The surface this nanobody covers on the DUF3221 domain-containing protein from Brachyspira combines a helical patch bearing exposed tyrosines, strands lined with small hydrophobic side chains, and loops carrying charged residues.

Target sequence: MKKLIKPFLTIFILISLIACNNTLNKVKGKTYANEQSASIVAFKGKIAYLMMGGMEIGEVELAAKYKNKLVYVKENIDYYYVFILEGNTLYGRYMPLYQIGYIGGIKNIEIDDSFIPLKLVK

Starting nanobody: QLQLVESGGGLVQAGGSLRLSCTASGSANYMGWFRQGPGKEREFVAYINLHNGRTYYADSVKGRFTISRDNAKNTLYLQMNSLKSEDTAVYYCAAERVIDEIIEMVWGKGTRVTVSS

Predicted starting complex, target first:
């Protein structure tokens, strides 16, 4: 009885860890939106389409990823666009170019009141 | 590994000018200057996108400081004009790299600037 339970628990833990490490795949082909803030992100993978605060940013490119965190950038725009996935909610904000490096990298970004919640759109 | 070596710090009278230099041992996406005054947290001063040359400044230094680069020498400059006592700080060169989908910052050891009244 105990031997059979241990192998299954180990497999479940590994599957969960793999799923957590594949956030880019989880969002690929999906669109997230917040209607009140007129914000939309549509993921194609390393390329995404972004509108934020009613302003069309257009196509952005993946700059960094860590666990459930994705950072996109566009040439000649002064911001990183940060997305953190928790369940079916995508939290998004922008940050000045220097700020991610200054705080020690993407791993140190935490969700706070500056983030806009975006919901998955079918 | 990327290394940064600052120079050009020193003692200068208020209203004077000073030019800081930072030589990088490799490439980066962005470079800039931060400073830490006595009893204060390290703060942003100026940044440059090394790909397209766009520059960014803290409000406290706009119009007085100019960031620039010499690609041939892989050297970053900060020209500081109209210096004030509140500009007294250790100035750090910083370089931001985006490598293998990681964003990281590399710091120099700093160079001290003292503005006397």
């Amino acid at each position: 009885m105990k031997k059979l339970i241990k192998p299954f628990l180990t497999i479940f833990i590994l599957i969960s860890l793999i799923a957590c490490n594949n956030t880019l795949n989880k969002v690929k082909g999906k669109t997230y939106a917040n209607e009140q803030s007129a914000s939309i992100v549509a993921f194609k993978g390393k390329i995404a389409y972004l509108m934020m605060g009613g302003m069309e940013i257009g196509e952005v490119e993946l700059a960094a990823k860590y666990k459930n965190k994705l950072v996109y950038v566009k040439e000649n725009i002064d911001y990183y666009y940060v997305f953190i996935l928790e369940g079916n909610t995508l939290y998004g904000r922008y940050m000045p170019l220097y700020q991610i490096g200054y705080i020690g990298g993407i791993k140190n970004i935490e969700i706070d009141d500056s983030f806009i919640p975006l919901k998955l759109v079918k | 590994q990327l290394q940064l070596v600052e120079s050009g710090g020193g003692l200068v009278q208020a209203g004077g000018s000073l030019r800081l230099s930072c030589t990088a041992s490799g490439s980066a996406n962005y470079m800039g200057w931060f400073r830490q005054g006595p009893g204060k947290e390290r703060e942003f001063v100026a940044y440059i996108n090394l790909h397209n040359g766009r520059t960014y400044y803290a409000d406290s230094v706009k119009g007085r400081f100019t960031i620039s680069r010499d690609n041939a020498k892989n050297t970053l400059y900060l020209q500081m004009n109209s210096l004030k006592s509140e500009d007294t700080a250790v100035y750090y060169c910083a370089a931001e790299r985006v490598i293998d989908e990681i964003i990281e910052m590399v710091w120099g050891k700093g160079t001290r600037v003292t503005v006397s009244s």

Residues are numbered sequentially along each chain, without an antibody numbering scheme. All structures and effects on binding come from a model's assessment of predicted interfaces, not from measurement. Every mutation is in the binder, and each variant is compared with the template, the best design so far.

## Variant 1

Problem: What do Y47R/I103V do to the starting design?

Solution: The variant ranks far lower. In the template, binder Tyr47 rests on target Tyr98, and binder Ile103 nestles among target Ala64, Val71, Tyr80 and Ile100. Adding charge at one hydrophobic contact or trimming the other could be responsible, but the model cannot place the variant reliably.

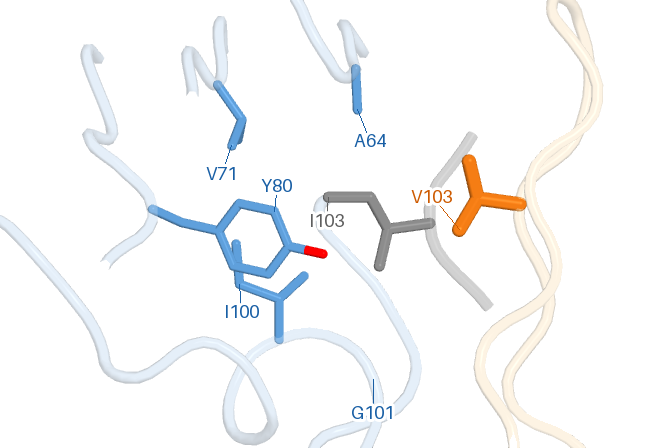
I103V is laid onto the template's pose, with the old side chain gray, the new one orange, and target residues including Val71, Tyr80 and Ile100 blue. Throughout, dashed lines are the polar contacts of just the one model drawn; a bond that most other predictions lack is treated as absent in the text.

## Variant 2

Problem: How does E101Y/M105D fare?

Solution: It is a much poorer predicted binder. Binder Glu101 forms salt bridges with target Lys46 and Lys65, while binder Met105 lies against target Gly101 and Tyr102. Tyrosine gives up the charge pairing, and aspartate puts charge where a nonpolar chain sat. Without a dependable pose, neither can be singled out.

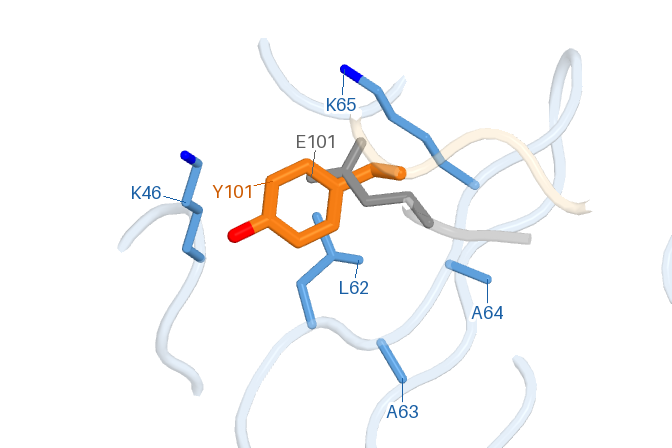
E101Y is shown beside target Lys46, Leu62 and Lys65.

## Variant 3

Problem: Where does R54H/E96S rank?

Solution: Far below the template. Binder Arg54 pairs with target Asp78, and binder Glu96 hydrogen-bonds to target Tyr80 and the backbone of target Gly101. The shorter replacements may not reach these partners, though their placement is uncertain.

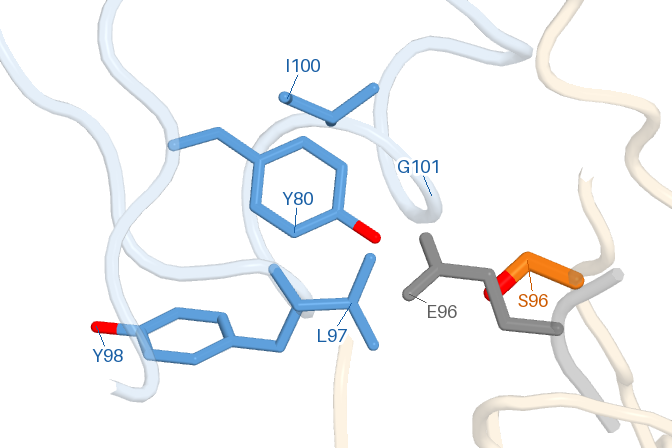
E96S appears with target Tyr80 and Gly101.

## Variant 4

Problem: What follows from E101K/I102L?

Solution: Binding becomes much less likely, by the model, and no clear pose emerges. Binder Ile102 only grazes target Ala63 and Ala64, so suspicion falls on the charge reversal at 101, which would face target Lys46 and Lys65 with another lysine.

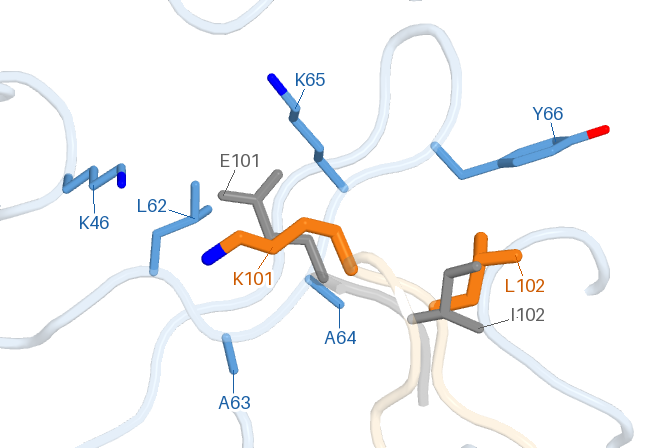
E101K/I102L is drawn with target Lys46, Ala63, Ala64 and Lys65.

## Variant 5

Problem: How does H51R/Y56L compare?

Solution: It ranks higher and becomes the template. Binder His51 had no stable partner, whereas Arg51 forms a salt bridge with target Glu75. Binder Leu56 trades the tyrosine's hydrogen bond to target Asp78 for packing against target Tyr98. The new charge pair plausibly helps, although the mutations are not tested separately.

Elsewhere, binder Tyr47 and Arg54 gain contact with target Leu97 and Asn76, respectively. Binder Glu96 loses its bond to target Gly101, and binder Met105 leaves target Tyr102.

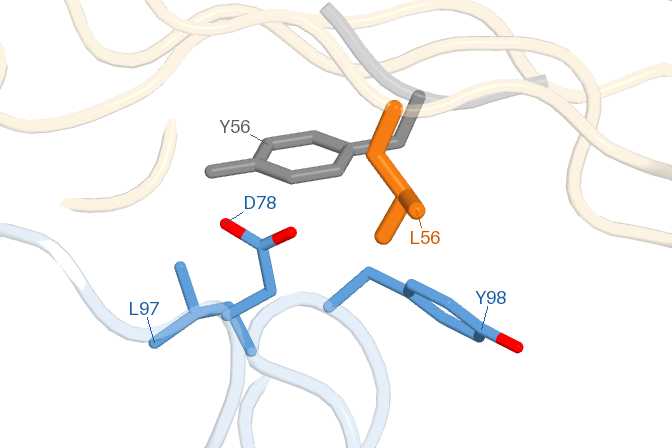
Y56L is shown with target Asp78, Leu97 and Tyr98.

## Variant 6

Problem: What happens with Y30S/R54K?

Solution: The ranking drops sharply, and the pose is unresolved. Binder Tyr30 covers target Leu97, and binder Arg54 touches target Asn76 while pairing with Asp78. Serine removes the ring, and lysine keeps the charge without arginine's broad, flat tip, so lost packing may matter at either site.

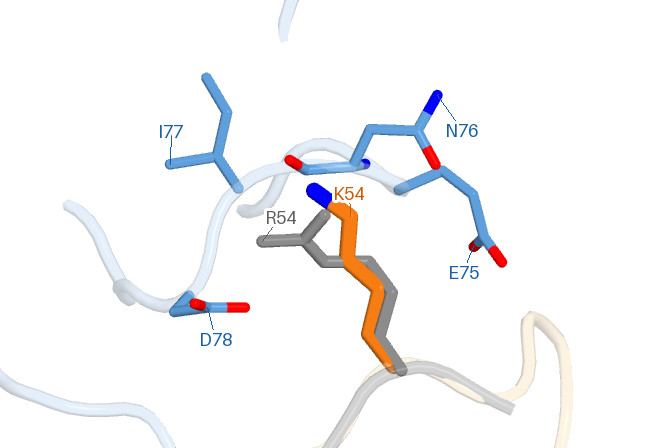
R54K is overlaid on the template's pose near target Asn76 and Asp78.

## Variant 7

Problem: Does E96D/E101L help or hurt?

Solution: It gives a far poorer predicted binder, with no trustworthy pose. Aspartate is one carbon shorter than binder Glu96 and may miss target Tyr80. Leucine at 101 cannot replace the salt bridges to target Lys46 and Lys65.

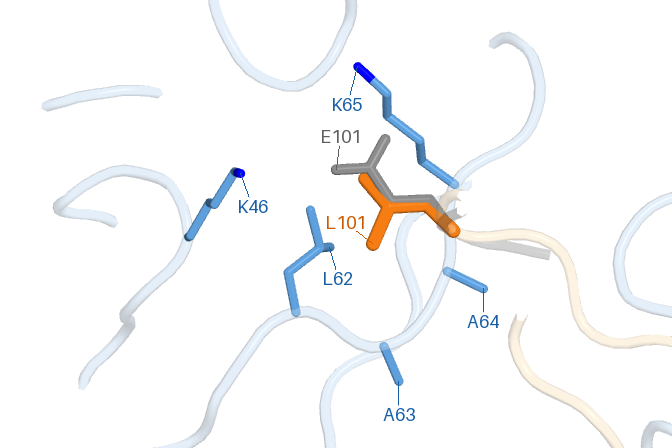
E101L appears beside target Lys46, Leu62 and Lys65.

## Variant 8

Problem: What is the effect of L56Y/M105G?

Solution: The variant ranks much lower. In the template, binder Leu56 meets target Tyr98 and binder Met105 meets target Gly101; the new contacts are uncertain. Since the starting design accommodates Tyr56, the likelier cause is glycine, which removes a side chain and loosens the backbone.

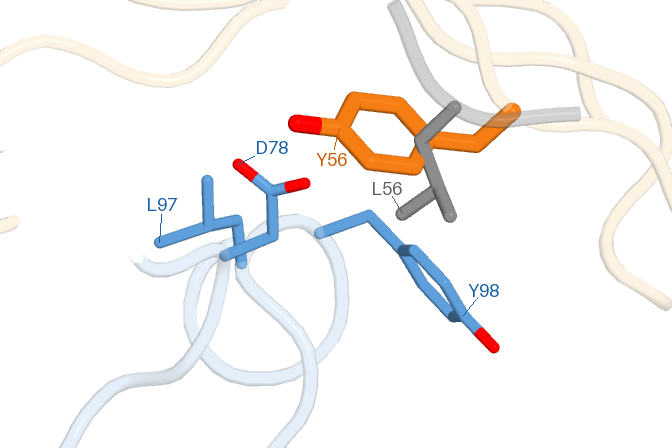
L56Y is drawn with target Asp78, Leu97 and Tyr98.

## Variant 9

Problem: How does the model judge N52E/E101R?

Solution: It finds binding far less likely and settles on no pose. Binder Asn52 hydrogen-bonds to target Glu75, and binder Glu101 pairs with target Lys46 and Lys65. Both mutations would bring like charges together, making repulsion a reasonable explanation.

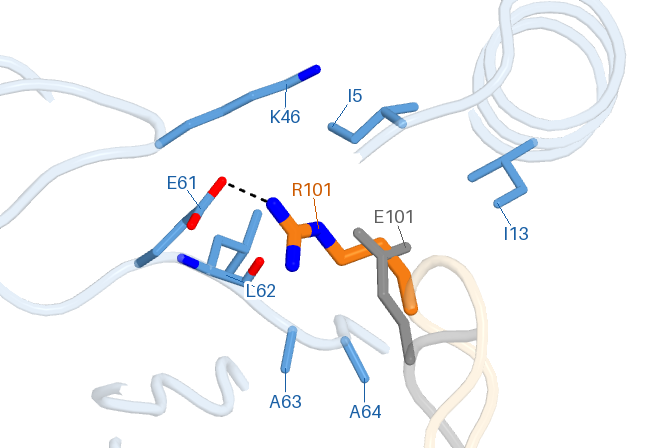
E101R is shown with target Lys46, Glu61 and Leu62.

## Variant 10

Problem: Where does N49S/E101Y land?

Solution: It is a better predicted binder, and both mutations carry forward. Binder Tyr101 loses glutamate's salt bridges but hydrogen-bonds to target Lys46 and keeps the backbone bond to target Lys65. It retains packing on target Leu62, Ala64 and Lys65, adding Lys46 and Ala63. Binder Ser49 merely loses asparagine's faint touch on target Glu75.

The ring's wider coverage probably compensates for the lost charge, which points to M105D as the trouble in variant 2.

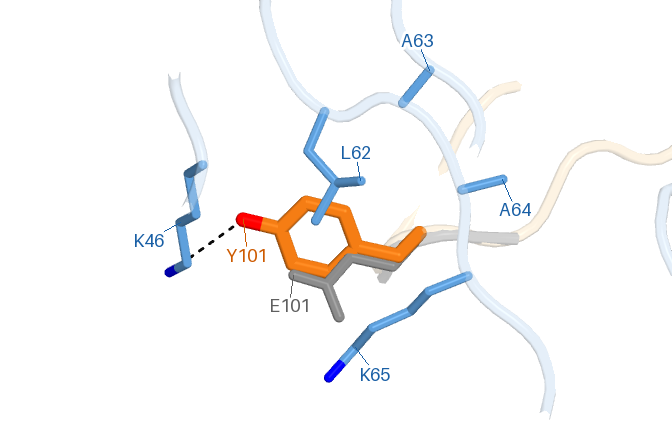
E101Y appears with target Lys46 and Leu62 through Lys65.

## Variant 11

Problem: What comes of R54Q/I103Y?

Solution: This pair ranks far lower and cannot be placed with confidence. Glutamine forfeits binder Arg54's salt bridge to target Asp78. Tyrosine may also be too bulky for the space binder Ile103 fills among target Ala64, Tyr80 and Ile100.

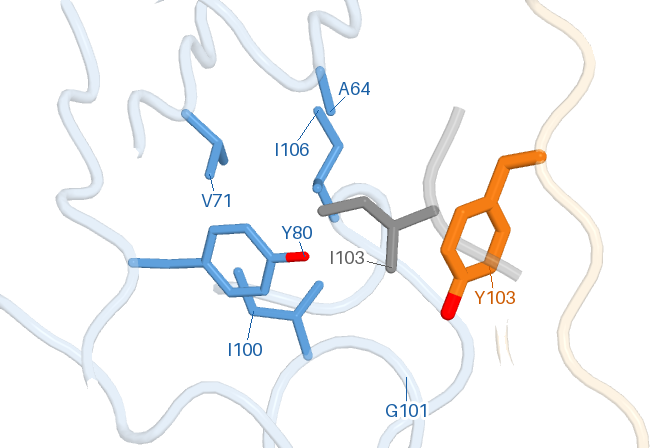
I103Y is laid onto the template's pose among target Ala64, Tyr80 and Ile100.

## Variant 12

Problem: How do two leucines, Y47L/Y101L, perform?

Solution: Predicted binding is much poorer. Binder Tyr47 spans target Leu97 and Tyr98, while binder Tyr101 lies along the target strand and bonds to its neighbor Lys46. Leucine offers neither a flat ring nor a hydroxyl, which may explain why no convincing pose remains.

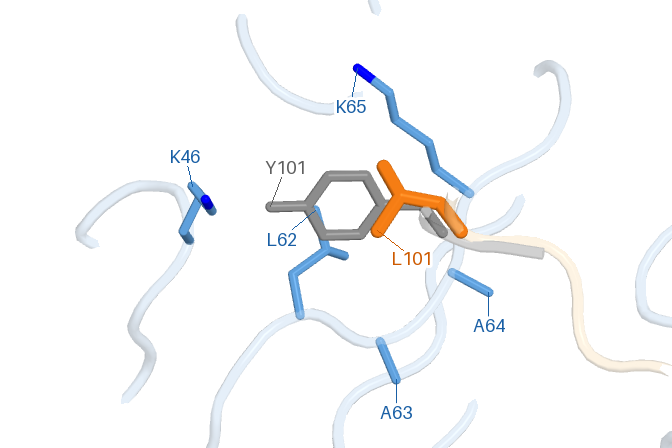
Y101L is drawn beside target Lys46 and Leu62 through Lys65.

## Variant 13

Problem: What does S49N/L56I change?

Solution: The variant ranks higher and takes over as template. Binder Asn49 again brushes target Glu75. Binder Leu56, which by now contacts target Asp78 and Tyr98, gives way to an isoleucine contacting Asp78 and Leu97. Branching closer to the backbone may suit this spot, but these small shifts do not clearly explain the gain.

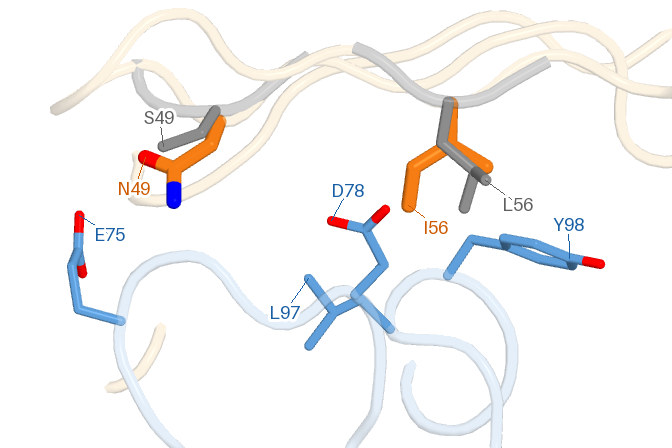
S49N/L56I is shown with target Glu75, Asp78, Leu97 and Tyr98.

## Variant 14

Problem: Which way does Y101E/M105T move the ranking?

Solution: Steeply down, leaving the pose undetermined. Glutamate gives up the ring's packing along the target strand, but earlier templates accommodate it. That suggests threonine is a poor substitute for binder Met105, perhaps too short to reach target Gly101.

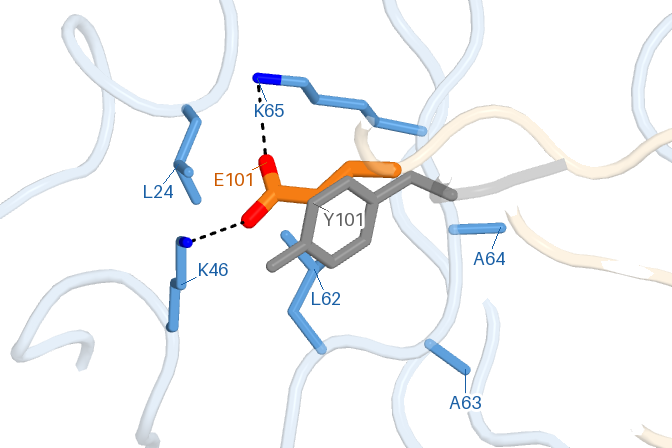
Y101E appears with target Lys46, Ala63 and Lys65.

## Variant 15

Problem: How does Y47F/E96D fare?

Solution: By the model, it is much less likely to bind, and its contacts are unclear. Phenylalanine keeps the ring that binder Tyr47 lays on target Leu97 and Tyr98, and aspartate keeps the charge of binder Glu96, the partner of target Tyr80. The missing hydroxyl, the shorter reach, or both seem to matter.

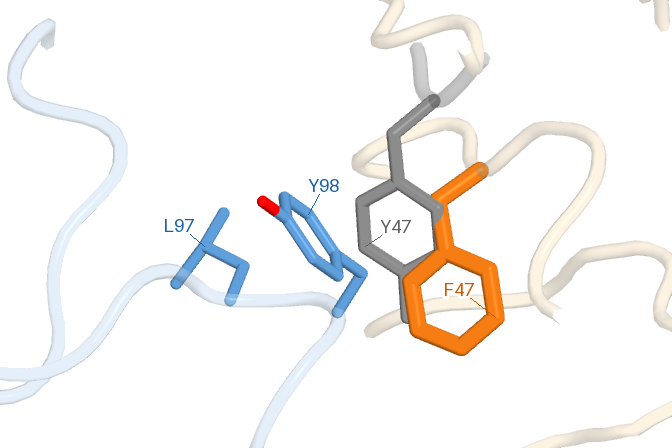
Y47F is drawn with target Leu97 and Tyr98.

## Variant 16

Problem: What happens with Y101V/M105G?

Solution: It falls far below the template. Valine would cover less of target Leu62 through Lys65 than binder Tyr101 does, and glycine has nothing to replace binder Met105's contact with target Gly101. Lost packing could account for the absence of a firm pose.

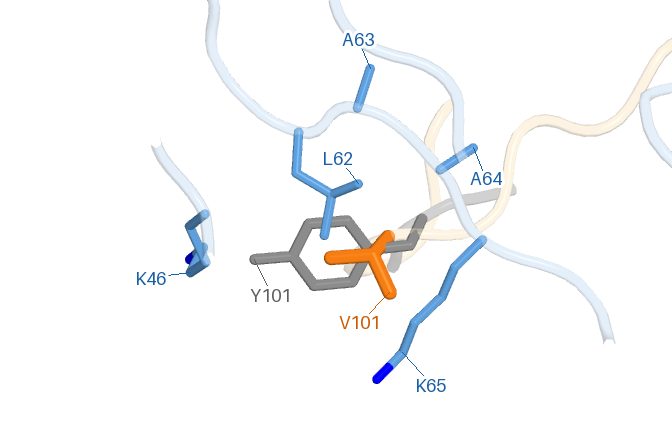
Y101V is shown beside target Lys46 and Leu62 through Lys65.

## Variant 17

Problem: How do two methionines, Y47M/E96M, compare?

Solution: They make a much poorer predicted binder, with no reliable placement. Binder position 47 loses its ring against target Leu97 and Tyr98, and position 96 loses the carboxylate that bonds to target Tyr80. A flexible nonpolar chain apparently cannot do both jobs.

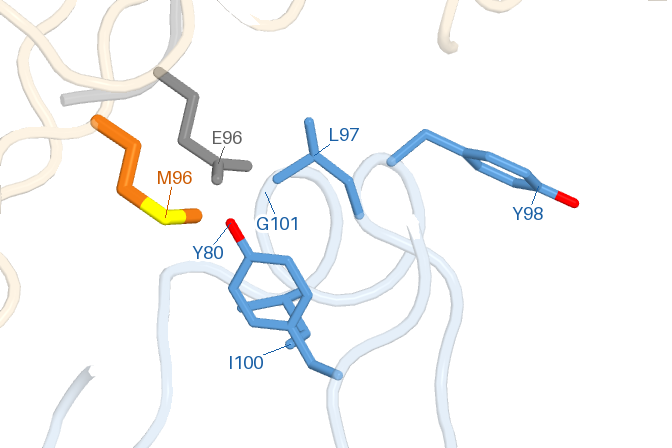
E96M appears with target Tyr80, Leu97 and Ile100.

## Variant 18

Problem: Where does N52S/I103W rank?

Solution: Much lower, and its pose is uncertain. Binder Asn52 hydrogen-bonds to target Glu75 and Asn76, which serine may not reach. Tryptophan at 103 could crowd target Ala64, Tyr80 and Ile100, as suspected for tyrosine.

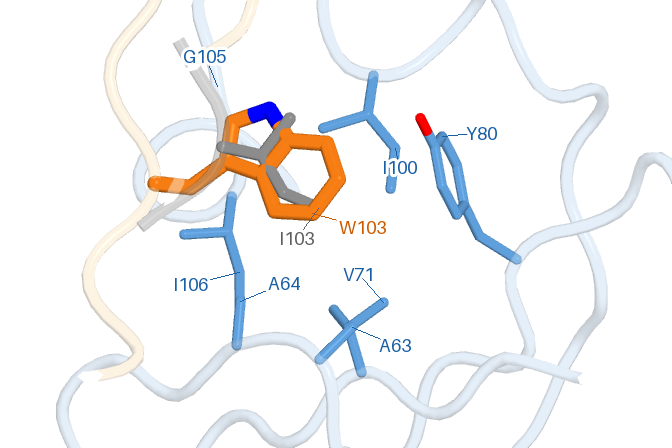
I103W is drawn among target Ala64, Tyr80 and Ile100.

## Variant 19

Problem: What is the effect of Y30I/Y101V?

Solution: The model rates binding far less likely and offers no dependable pose. Binder Tyr30 rests on target Leu97, while binder Tyr101 covers the strand and bonds to target Lys46. Smaller branched side chains probably fail to reproduce one or both contacts.

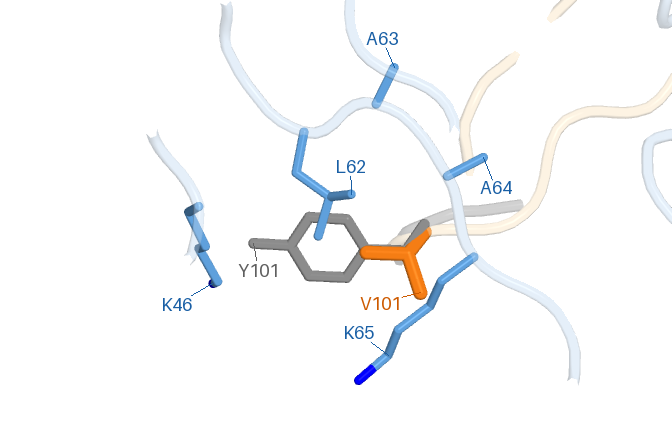
Y101V is shown with target Lys46, Leu62 and Lys65.

## What the predictions favor

The best design is variant 13, which carries H51R/Y56I/E101Y relative to the start and ranks far above it.

Final nanobody: QLQLVESGGGLVQAGGSLRLSCTASGSANYMGWFRQGPGKEREFVAYINLRNGRTIYADSVKGRFTISRDNAKNTLYLQMNSLKSEDTAVYYCAAERVIDYIIEMVWGKGTRVTVSS

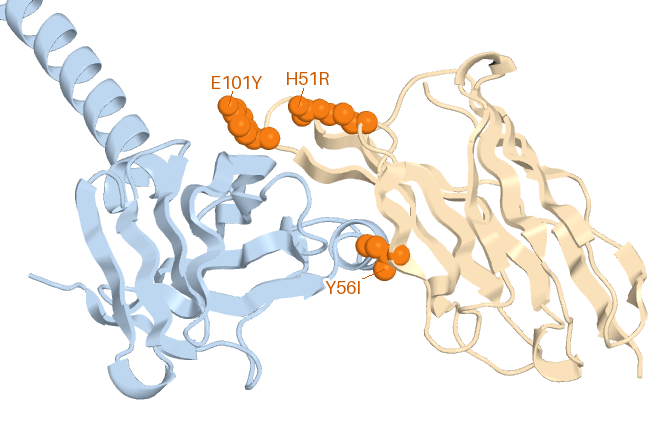
The whole final complex shows the target in pale blue and the binder in pale orange, with side chains that differ from the start as orange spheres.

Because mutations come in pairs, preferences at single positions are inferences. Opposite the target's acidic loop, from Glu75 to Asp78, the predictions favor positive charges and hydrogen-bond donors: binder Arg51, Asn52 and Arg54, with a branched hydrophobic Ile56 alongside.

The target's Leu97, Tyr98 and Tyr102 take largely aromatic cover from binder Tyr30 and Tyr47, together with the unvaried Phe34, Arg42, Phe44 and Trp107. Along the target strand from Leu62 to Lys65, binder position 101 does best with tyrosine, which both packs and hydrogen-bonds, although glutamate is accommodated. Around target Tyr80, Ile100 and Gly101, the favored binder residues are a full-length glutamate at 96, a medium-sized isoleucine at 103 and a long, nonpolar methionine at 105.

The predictions argue against placing like charges opposite the target's lysines or acidic loop, replacing the binder's tyrosines at 30 and 47, shortening its side chains at 96 or 105, and resizing the one at 103.